Engineer: The target is an SH3b domain-containing protein from Alternaria.

Target sequence: MKVTALALAFLTSTAFALDPTVARRDPAAEMEKRAVVGATVLVDGLRYRTCPKTSCTAPGQYAKGTKIKLSCYTRTDTTTVNGDKGWAKVSGGVGNGRWVAMAKGTYVTWDAPLNAC

Starting minibinder: SAYLERMQNEVERAAERMSARERRRFLRAVLRAAPPRYRAEMREYLDQLRRNLDNADRGGHGADQ

Computed backbone of the complex, before any changes:
């Protein structure tokens, strides 16, 4: 469903129906927050992609110096970038749920060890 | 907050499918509808979202090529 024409209706329904003071949190979602690792983007135009392959759509790009958070990495069924099969999943903020190539830490640096997805 | 994260995720997915003009109008409406206590945080998020999507629309040079 395209959101362009229905954006206001969607926002109205979502905003009123999803008041966080009423919603209950899923325990699994709380555990994911605790595994989140701070990271910094090292290059301009770092694409974030819908799946961990360069063939997947890249909805947007981060500028150099952008602070992001990462929840996990995968090396399974990925495009190798700069000799590295590792791709990290972005957690929260712009790009939430999207993937960035780790490229041996040349595209992004992270503040603590990442867990495998 | 969980509400804010859920709202932002839905807004981001929608904005990705819009032209730059539609996106600008949409994000402005989202900000205007935001509860006052979240408005400053929402403004920062929406500005970053707009820039990241607009840069990709212009065919910026991606790092993972």
């Amino acid at each position: 469903m395209k959101v362009t024409a229905l954006a206001l209706a969607f926002l109205t329904s979502t905003a009123f129906a999803l008041d966080p003071t009423v919603a209950r949190r899923d325990p699994a979602a709380e555990m994911e927050k605790r595994a989140v690792v701070g990271a910094t983007v090292l290059v301009d135009g770092l694409r974030y992609r819908t799946c961990p392959k360069t063939s997947c759509t890249a909805p947007g790009q981060y500028a150099k110096g952008t602070k992001i958070k990462l929840s996990c990495y995968t090396r399974t069924d990925t495009t190798t970038v700069n000799g590295d099969k590792g791709w990290a999943k972005v957690s929260g903020g712009v790009g939430n749920g999207r993937w960035v190539a780790m490229a041996k830490g040349t595209y992004v640096t992270w503040d603590a060890p990442l867990n495998a997805c | 907050s969980a509400y804010l994260e859920r709202m932002q995720n839905e807004v981001e997915r929608a904005a990705e499918r819009m032209s730059a003009r539609e996106r600008r109008r949409f994000l402005r409406a989202v900000l205007r509808a935001a509860p006052p206590r979240y408005r400053a945080e929402m403004r920062e998020y929406l500005d970053q979202l707009r820039r990241n999507l607009d840069n990709a629309d212009r065919g910026g040079h991606g790092a993972d090529q």

Analyst: Every structure and binding effect we discuss is computed, not measured.

Engineer: The first swap is G60P, in the binder's tail loop, where the glycine backbone hydrogen-bonds to target Gln61. Does this variant retain, exceed or fall short of the starting design's predicted binding?

Analyst: It falls far short, and no reliable bound arrangement emerges. Proline restricts the backbone and lacks an amide hydrogen, so it may forbid a shape the tail needs here.

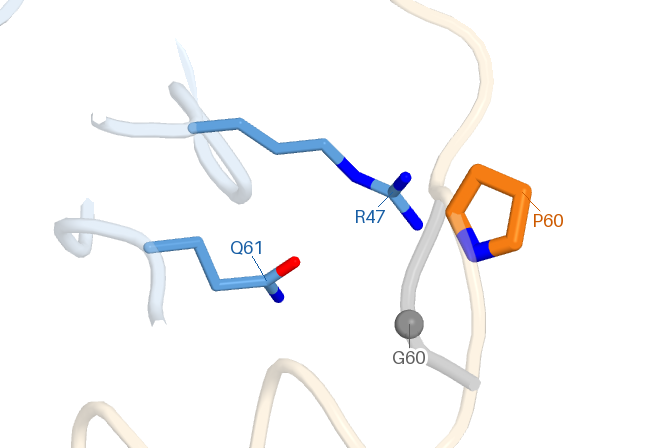
G60P with target Arg47 and Gln61; close-ups show the old side chain in gray, the new one in orange and target residues in blue. Here and below, any dashes link polar atoms that lie close in one sampled model; the text follows the consensus of the predictions, so the two can differ.

Engineer: In the binder's first helix, Glu16 rests against target Pro59 and forms a salt bridge with Arg98. In which direction does E16D push predicted binding?

Analyst: Sharply downward, leaving the binder's placement uncertain. Aspartate keeps the charge but is one carbon shorter, so reach probably matters for meeting both target residues.

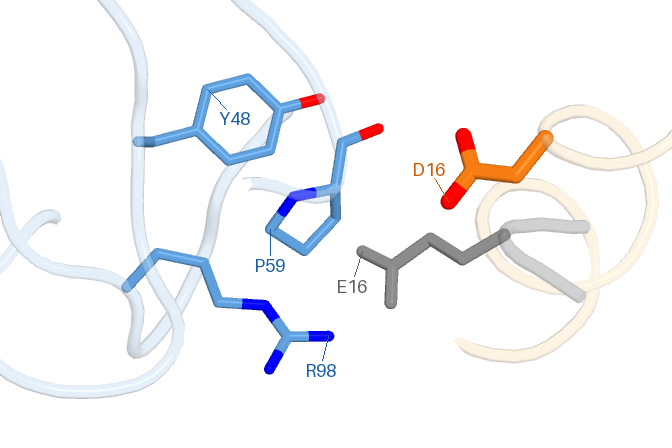
E16D with target Tyr48, Pro59 and Arg98.

Engineer: Binder Met18 sits in a loop and has no steady target contact. Does M18S damage binding?

Analyst: It does; predicted binding suffers badly, with no dependable complex. Contacts don't explain this, though methionine may support the binder's own fold.

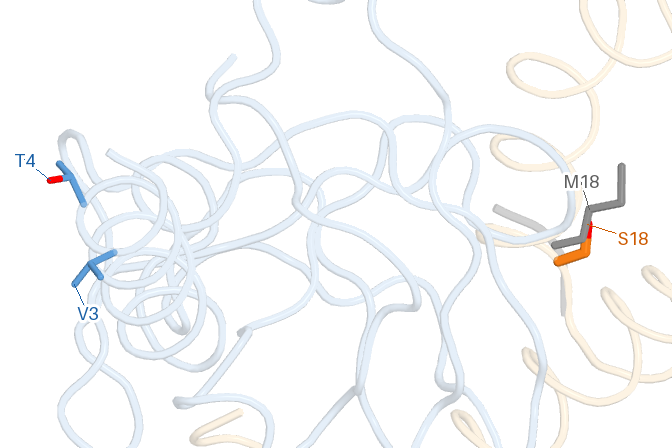
M18S with target Val3 and Thr4.

Engineer: Binder Ala2, early in the first helix, also lacks a steady contact. Does A2L match, beat or trail the starting design?

Analyst: It roughly matches it in predicted binding. Leucine finds no lasting partner either, so the added bulk seems to go unused. The starting sequence remains the working design.

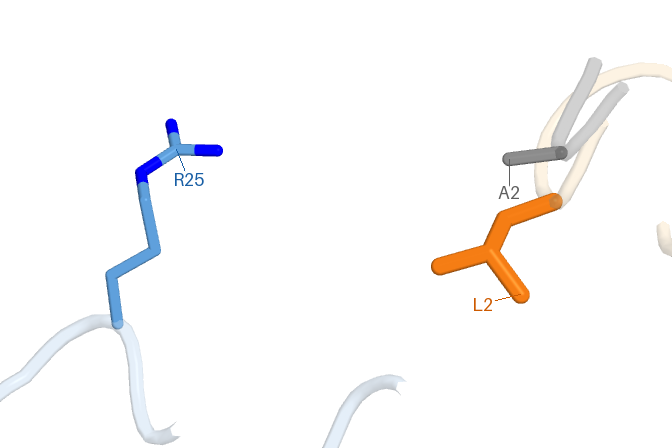
A2L with target Arg25.

Engineer: Next door, binder Tyr3 has no regular contact with the target. Which way does Y3E move binding?

Analyst: Upward in the prediction, so Glu3 enters the working design. It makes no steady contact itself, although the backbone of binder Gly62 gains a hydrogen bond to target Arg47. The benefit is presumably indirect, perhaps because a negative charge suits the start of a helix.

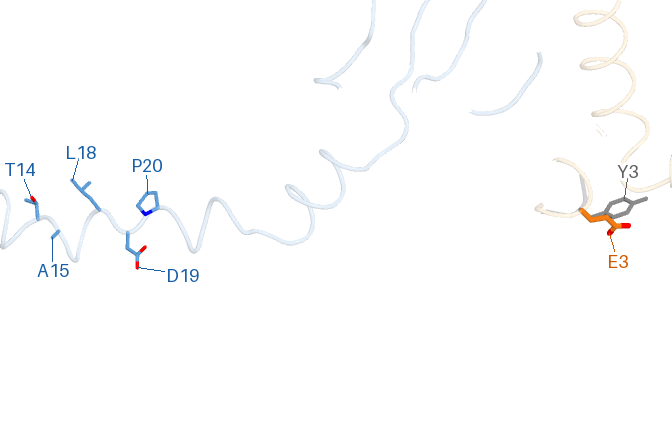
Y3E with target Thr14, Ala15, Leu18, Asp19 and Pro20.

Engineer: Glu12, in the binder's first helix, lies against target Val94 and hydrogen-bonds to the Gly95 backbone. Does E12L harm binding?

Analyst: It does, severely, in the prediction, and the binder has no trustworthy placement. Leucine could suit a valine neighbor, but its side chain cannot hydrogen-bond, which may be the cost.

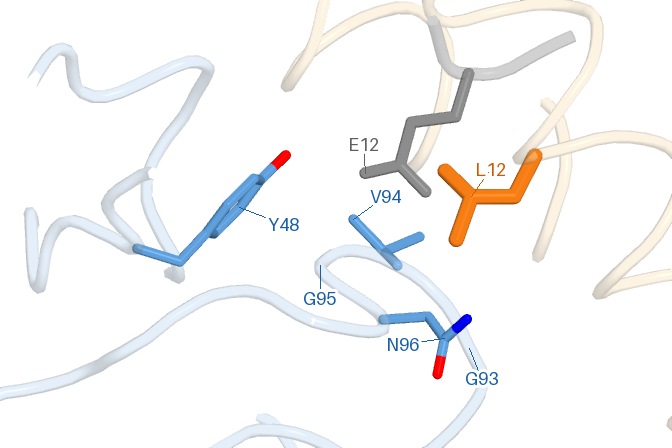
E12L with target Val94, Gly95 and Asn96.

Engineer: In the tail, binder Ala63 touches target Val43 and Tyr107 and shares a backbone hydrogen bond with Gly45. Does A63P retain, exceed or fall short of the working design's binding?

Analyst: It is predicted to exceed it, and the swap is kept. Proline still meets Val43 and Tyr107, while its backbone now bonds to target Arg47. Binder Gly62 and Asp64 lose their bonds to that arginine, and binder Asn55 eases off target Gln61. Stiffening the tail here may outweigh those losses.

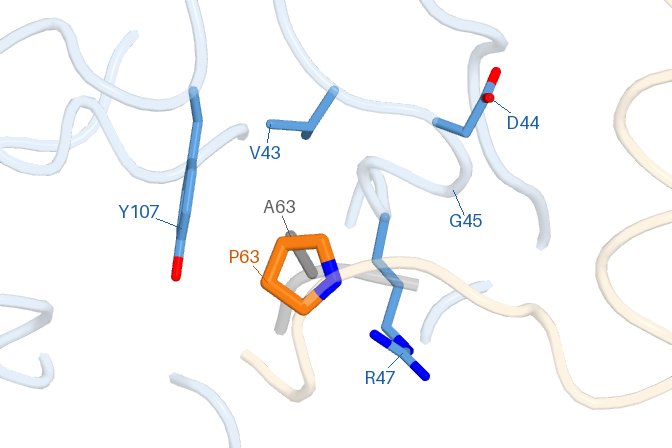
A63P with target Val43, Gly45, Arg47 and Tyr107.

Engineer: P63R replaces that proline, with its contacts to target Val43, Tyr107 and Arg47. Where does predicted binding go?

Analyst: Far down, so proline stays. Arginine makes only a backbone hydrogen bond to target Arg49, though binder Asn55 regains target Gln61. A long, positive side chain probably fits poorly near the target's arginines and gives up the ring's compact fit.

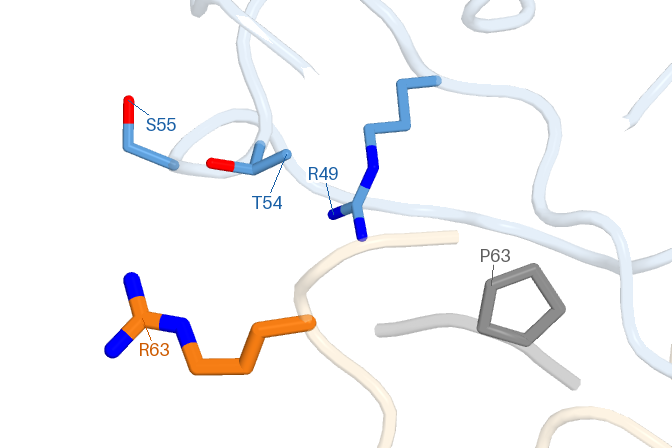
P63R with target Arg49, Thr54 and Ser55, the old binder laid onto the new pose.

Engineer: R13D, G62D and Q65G come together. In the first helix, binder Arg13 bonds to the target's Asn96 backbone and lies against Arg98 despite their like charges. In the tail, Gly62 skims target Asp44, Gly45 and Arg47, while Gln65 contacts target Leu46, Val81 and Tyr107 and bonds through its backbone to Arg49. Does the combination damage binding?

Analyst: It does; predicted binding drops steeply. Yet Asp13 forms a salt bridge with target Arg98, Asp62 pairs with target Arg47 and Arg49, and binder Asn55 and Gly60 gain backbone hydrogen bonds. Against that, the Asn96 bond disappears, Gly65 only grazes Arg49, and binder Pro63 loses its bond to Arg47. The new charge pairs apparently cannot compensate, but no single swap can be blamed.

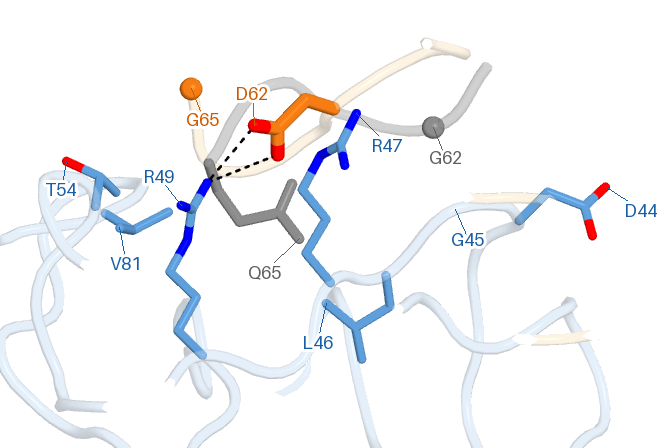
Q65G and G62D with target Leu46, Arg47, Arg49 and Val81.

Engineer: Binder Gly59 ends the third helix without a steady target contact. Does G59S equal, surpass or trail the working design?

Analyst: It trails it in predicted binding. Serine merely brushes target Gln61, which binder Asn55 now also meets, while binder Pro63 loses target Val43, Arg47 and Tyr107. The swap may redirect the tail for little return.

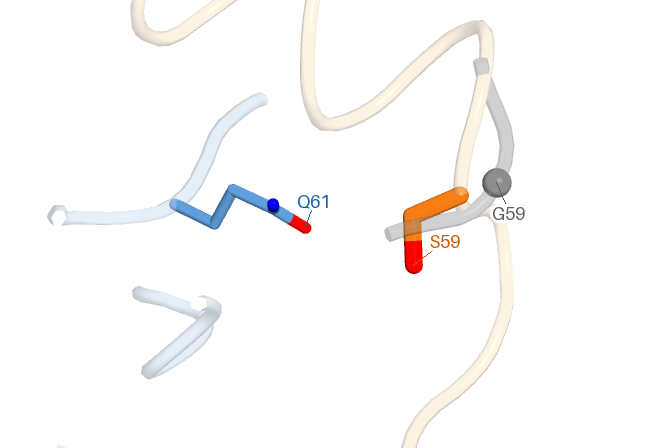
G59S with target Gln61.

Engineer: Back at binder Glu12, with its contact to target Val94 and bond to Gly95, in which direction does E12M push binding?

Analyst: Downward, as modelled. Methionine touches Gly95 without the hydrogen bond, and binder Arg13 loses target Asn96 and Arg98, although binder Leu53 gains target Pro59. Together with leucine's result, this suggests that glutamate's polar tip helps position the first helix.

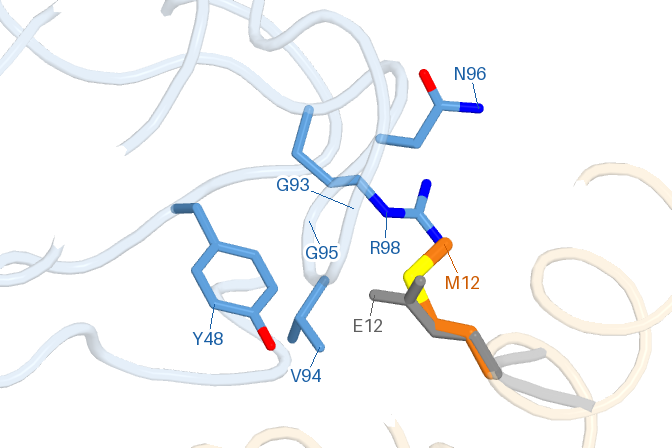
E12M with target Val94, Gly95, Asn96 and Arg98.

Engineer: In the binder's third helix, Leu49 sits against target Val94. Does L49I hurt binding?

Analyst: It does; the predicted loss is large, and no convincing complex forms. Isoleucine is similarly hydrophobic but branches closer to the backbone, which may spoil the fit or strain the helix.

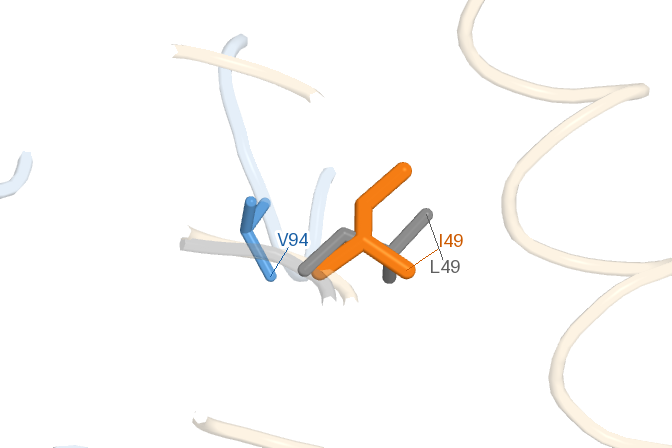
L49I with target Val94, the variant laid onto the earlier design's pose.

Engineer: Now take E12Q, A56T and Q65F. Binder Glu12 engages target Val94 and Gly95, Ala56 in the third helix meets target Gly60, and the tail's Gln65 reaches target Leu46, Arg49, Val81 and Tyr107. Does this variant retain, exceed or fall short of the working design's predicted binding?

Analyst: It falls far short, with no placement reliable enough to read contacts from. Lost charge at 12, crowding at 56 or an aromatic ring at 65 could each contribute, and their effects can't be separated.

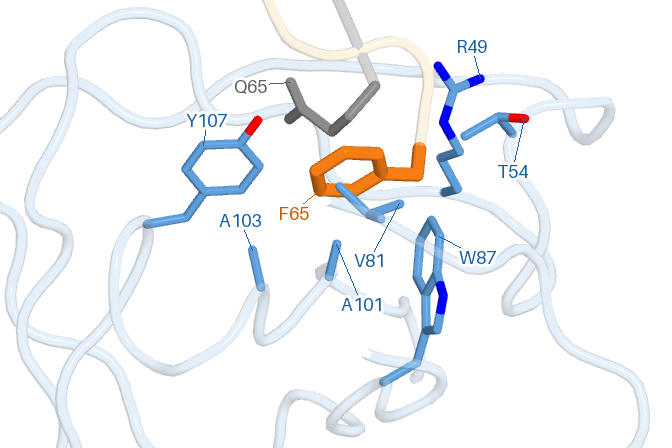
Q65F with target Arg49, Val81 and Tyr107, the variant laid onto the earlier design's pose.

Engineer: Binder Leu53, in the third helix, only grazes target Tyr48, Pro59 and Gly60. Which way does L53K send predicted binding?

Analyst: Steeply downward, and the bound arrangement becomes uncertain. Lysine may put a charge in a sheltered, largely nonpolar spot, or disturb the binder's own core.

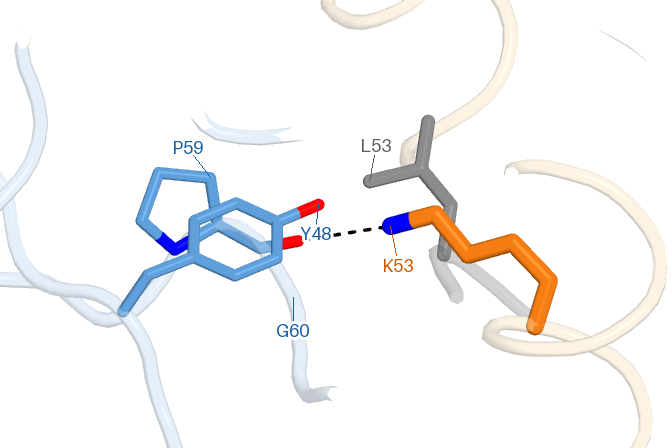
L53K with target Tyr48, Pro59 and Gly60.

Engineer: On the same helix, binder Asn55 makes only glancing contact with target Gln61. Does N55R damage binding?

Analyst: It doesn't; predicted binding improves, and Arg55 joins the working design. It hydrogen-bonds to the Gln61 backbone and lies along target Gln61 and Ala63, while binder Asn52 gains target Tyr62. Arginine's length probably spans a gap that asparagine cannot.

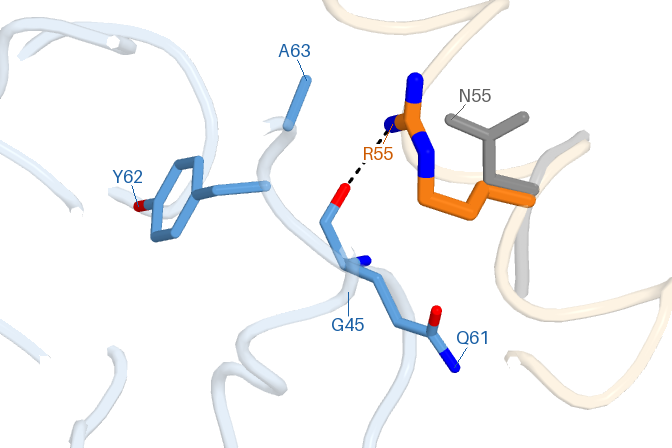
N55R with target Gln61, Tyr62 and Ala63.

Engineer: Consider N52R, D64H and Q65M together. In the third helix, binder Asn52 touches target Tyr48, Gln61, Tyr62 and Val94, bonding backbone to backbone with Gln61. The tail's Asp64 skims target Arg47 and Arg49, and its Gln65 bonds to target Gly45 and Arg49 while touching Leu46 and Tyr107. Does the variant match, beat or trail the working design?

Analyst: It trails far behind in predicted binding and has no dependable placement. Arginine may be too large for the closely surrounded position 52, but either tail swap could also be responsible.

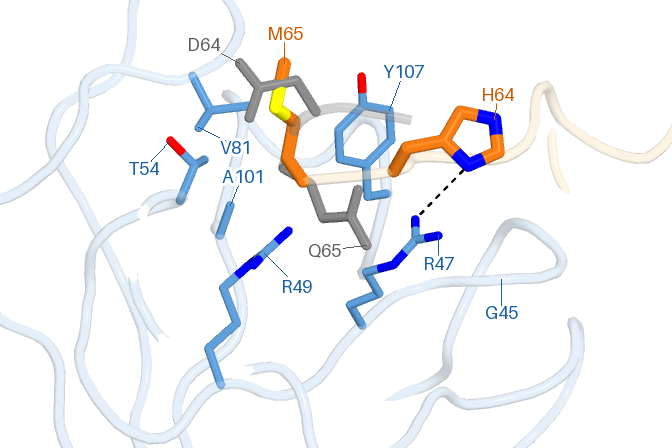
Q65M and D64H with target Gly45, Arg47, Arg49 and Tyr107.

Engineer: Another variant combines Y45F, G59N and P63A. In the binder's third helix, Tyr45 covers target Gly93 and Val94, and Gly59 now brushes target Arg47 and Gln61. The tail's Pro63 touches target Tyr107 and bonds to Arg47. In which direction does binding move?

Analyst: Upward in the prediction, and all three are carried forward. Phe45 keeps the same contacts, suggesting the hydroxyl is dispensable. Asn59 touches and hydrogen-bonds to target Gln61, which serine scarcely reached. Binder Ala63 only skims target Arg47 and Arg49, and binder Gln65 loses target Leu46 and Arg49. The new bond may offset a looser tail, but no variant isolates it.

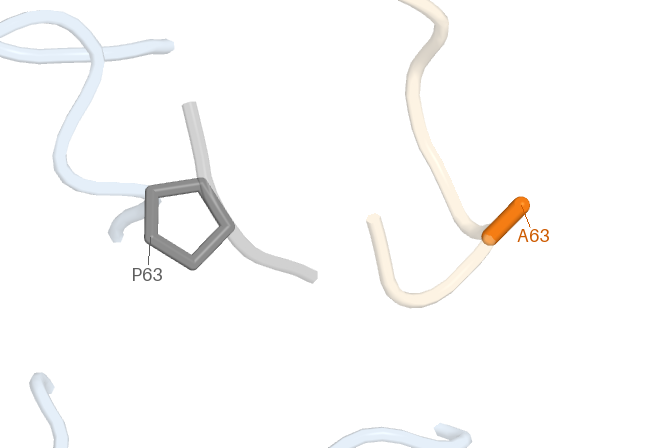
P63A, the old binder laid onto the new pose, with no target residue close enough to draw.

Engineer: N52L alone changes the binder asparagine that sits among target Tyr48, Gln61, Tyr62 and Val94 and shares a backbone bond with Gln61. Does it damage binding?

Analyst: It does; predicted binding suffers greatly, although leucine keeps all those contacts. Binder Arg55 trades its bond to the Gln61 backbone for a salt bridge with target Asp44, and binder Leu53 gains target Pro59. These shifts don't readily explain so large a loss. Asparagine's small polar side chain may simply fit better.

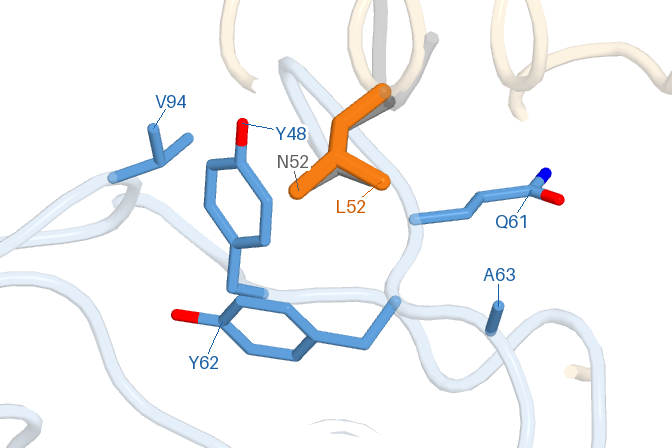
N52L with target Tyr48, Gln61, Tyr62 and Val94.

Engineer: Which design ranks highest overall?

Analyst: The working design carrying Y3E, Y45F, N55R and G59N, with position 63 back to alanine. Its predicted binding is far better than the start's, and its interface is modelled with confidence.

Final sequence: SAELERMQNEVERAAERMSARERRRFLRAVLRAAPPRYRAEMREFLDQLRRNLDRADRNGHGADQ

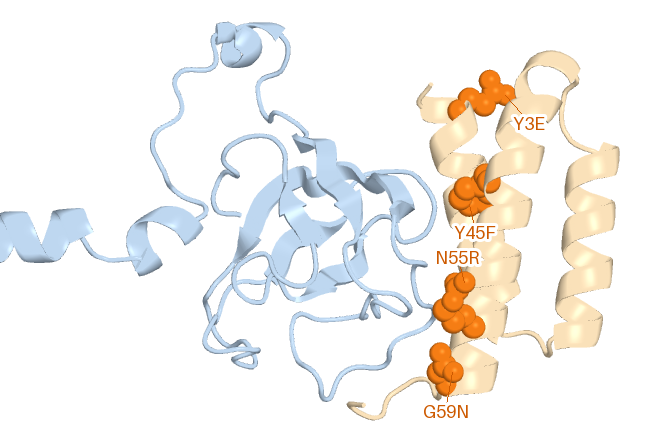
The whole final complex, with the target pale blue, the binder pale orange and side chains that differ from the start as orange spheres.

Engineer: What does this target want from a binder?

Analyst: The predictions favor two helices gripping the target stretches from Pro59 to Ala63 and from Gly93 to Arg98. On the binder's first helix, they favor glutamate at 12 for a hydrogen bond to the target's backbone and at 16 for reach to target Arg98, with Asn9 and Arg13 bonding to target Asn96.

On the third helix, they favor an aromatic ring at 45, Gln48 and leucine at 49 around target Val94, then asparagine at 52, nonpolar Leu53 and small Ala56. Polar side chains that reach target Gln61 complete the grip: arginine at 55 and, less certainly, asparagine at 59.

The predictions disfavor shortening Glu16, hydrophobic replacements at 12 or 52, isoleucine at 49, positive charge at 53 or 63, serine at 18 or 59, and proline at 60. They also give no assurance that extra salt bridges will repay lost hydrogen bonds and close fit.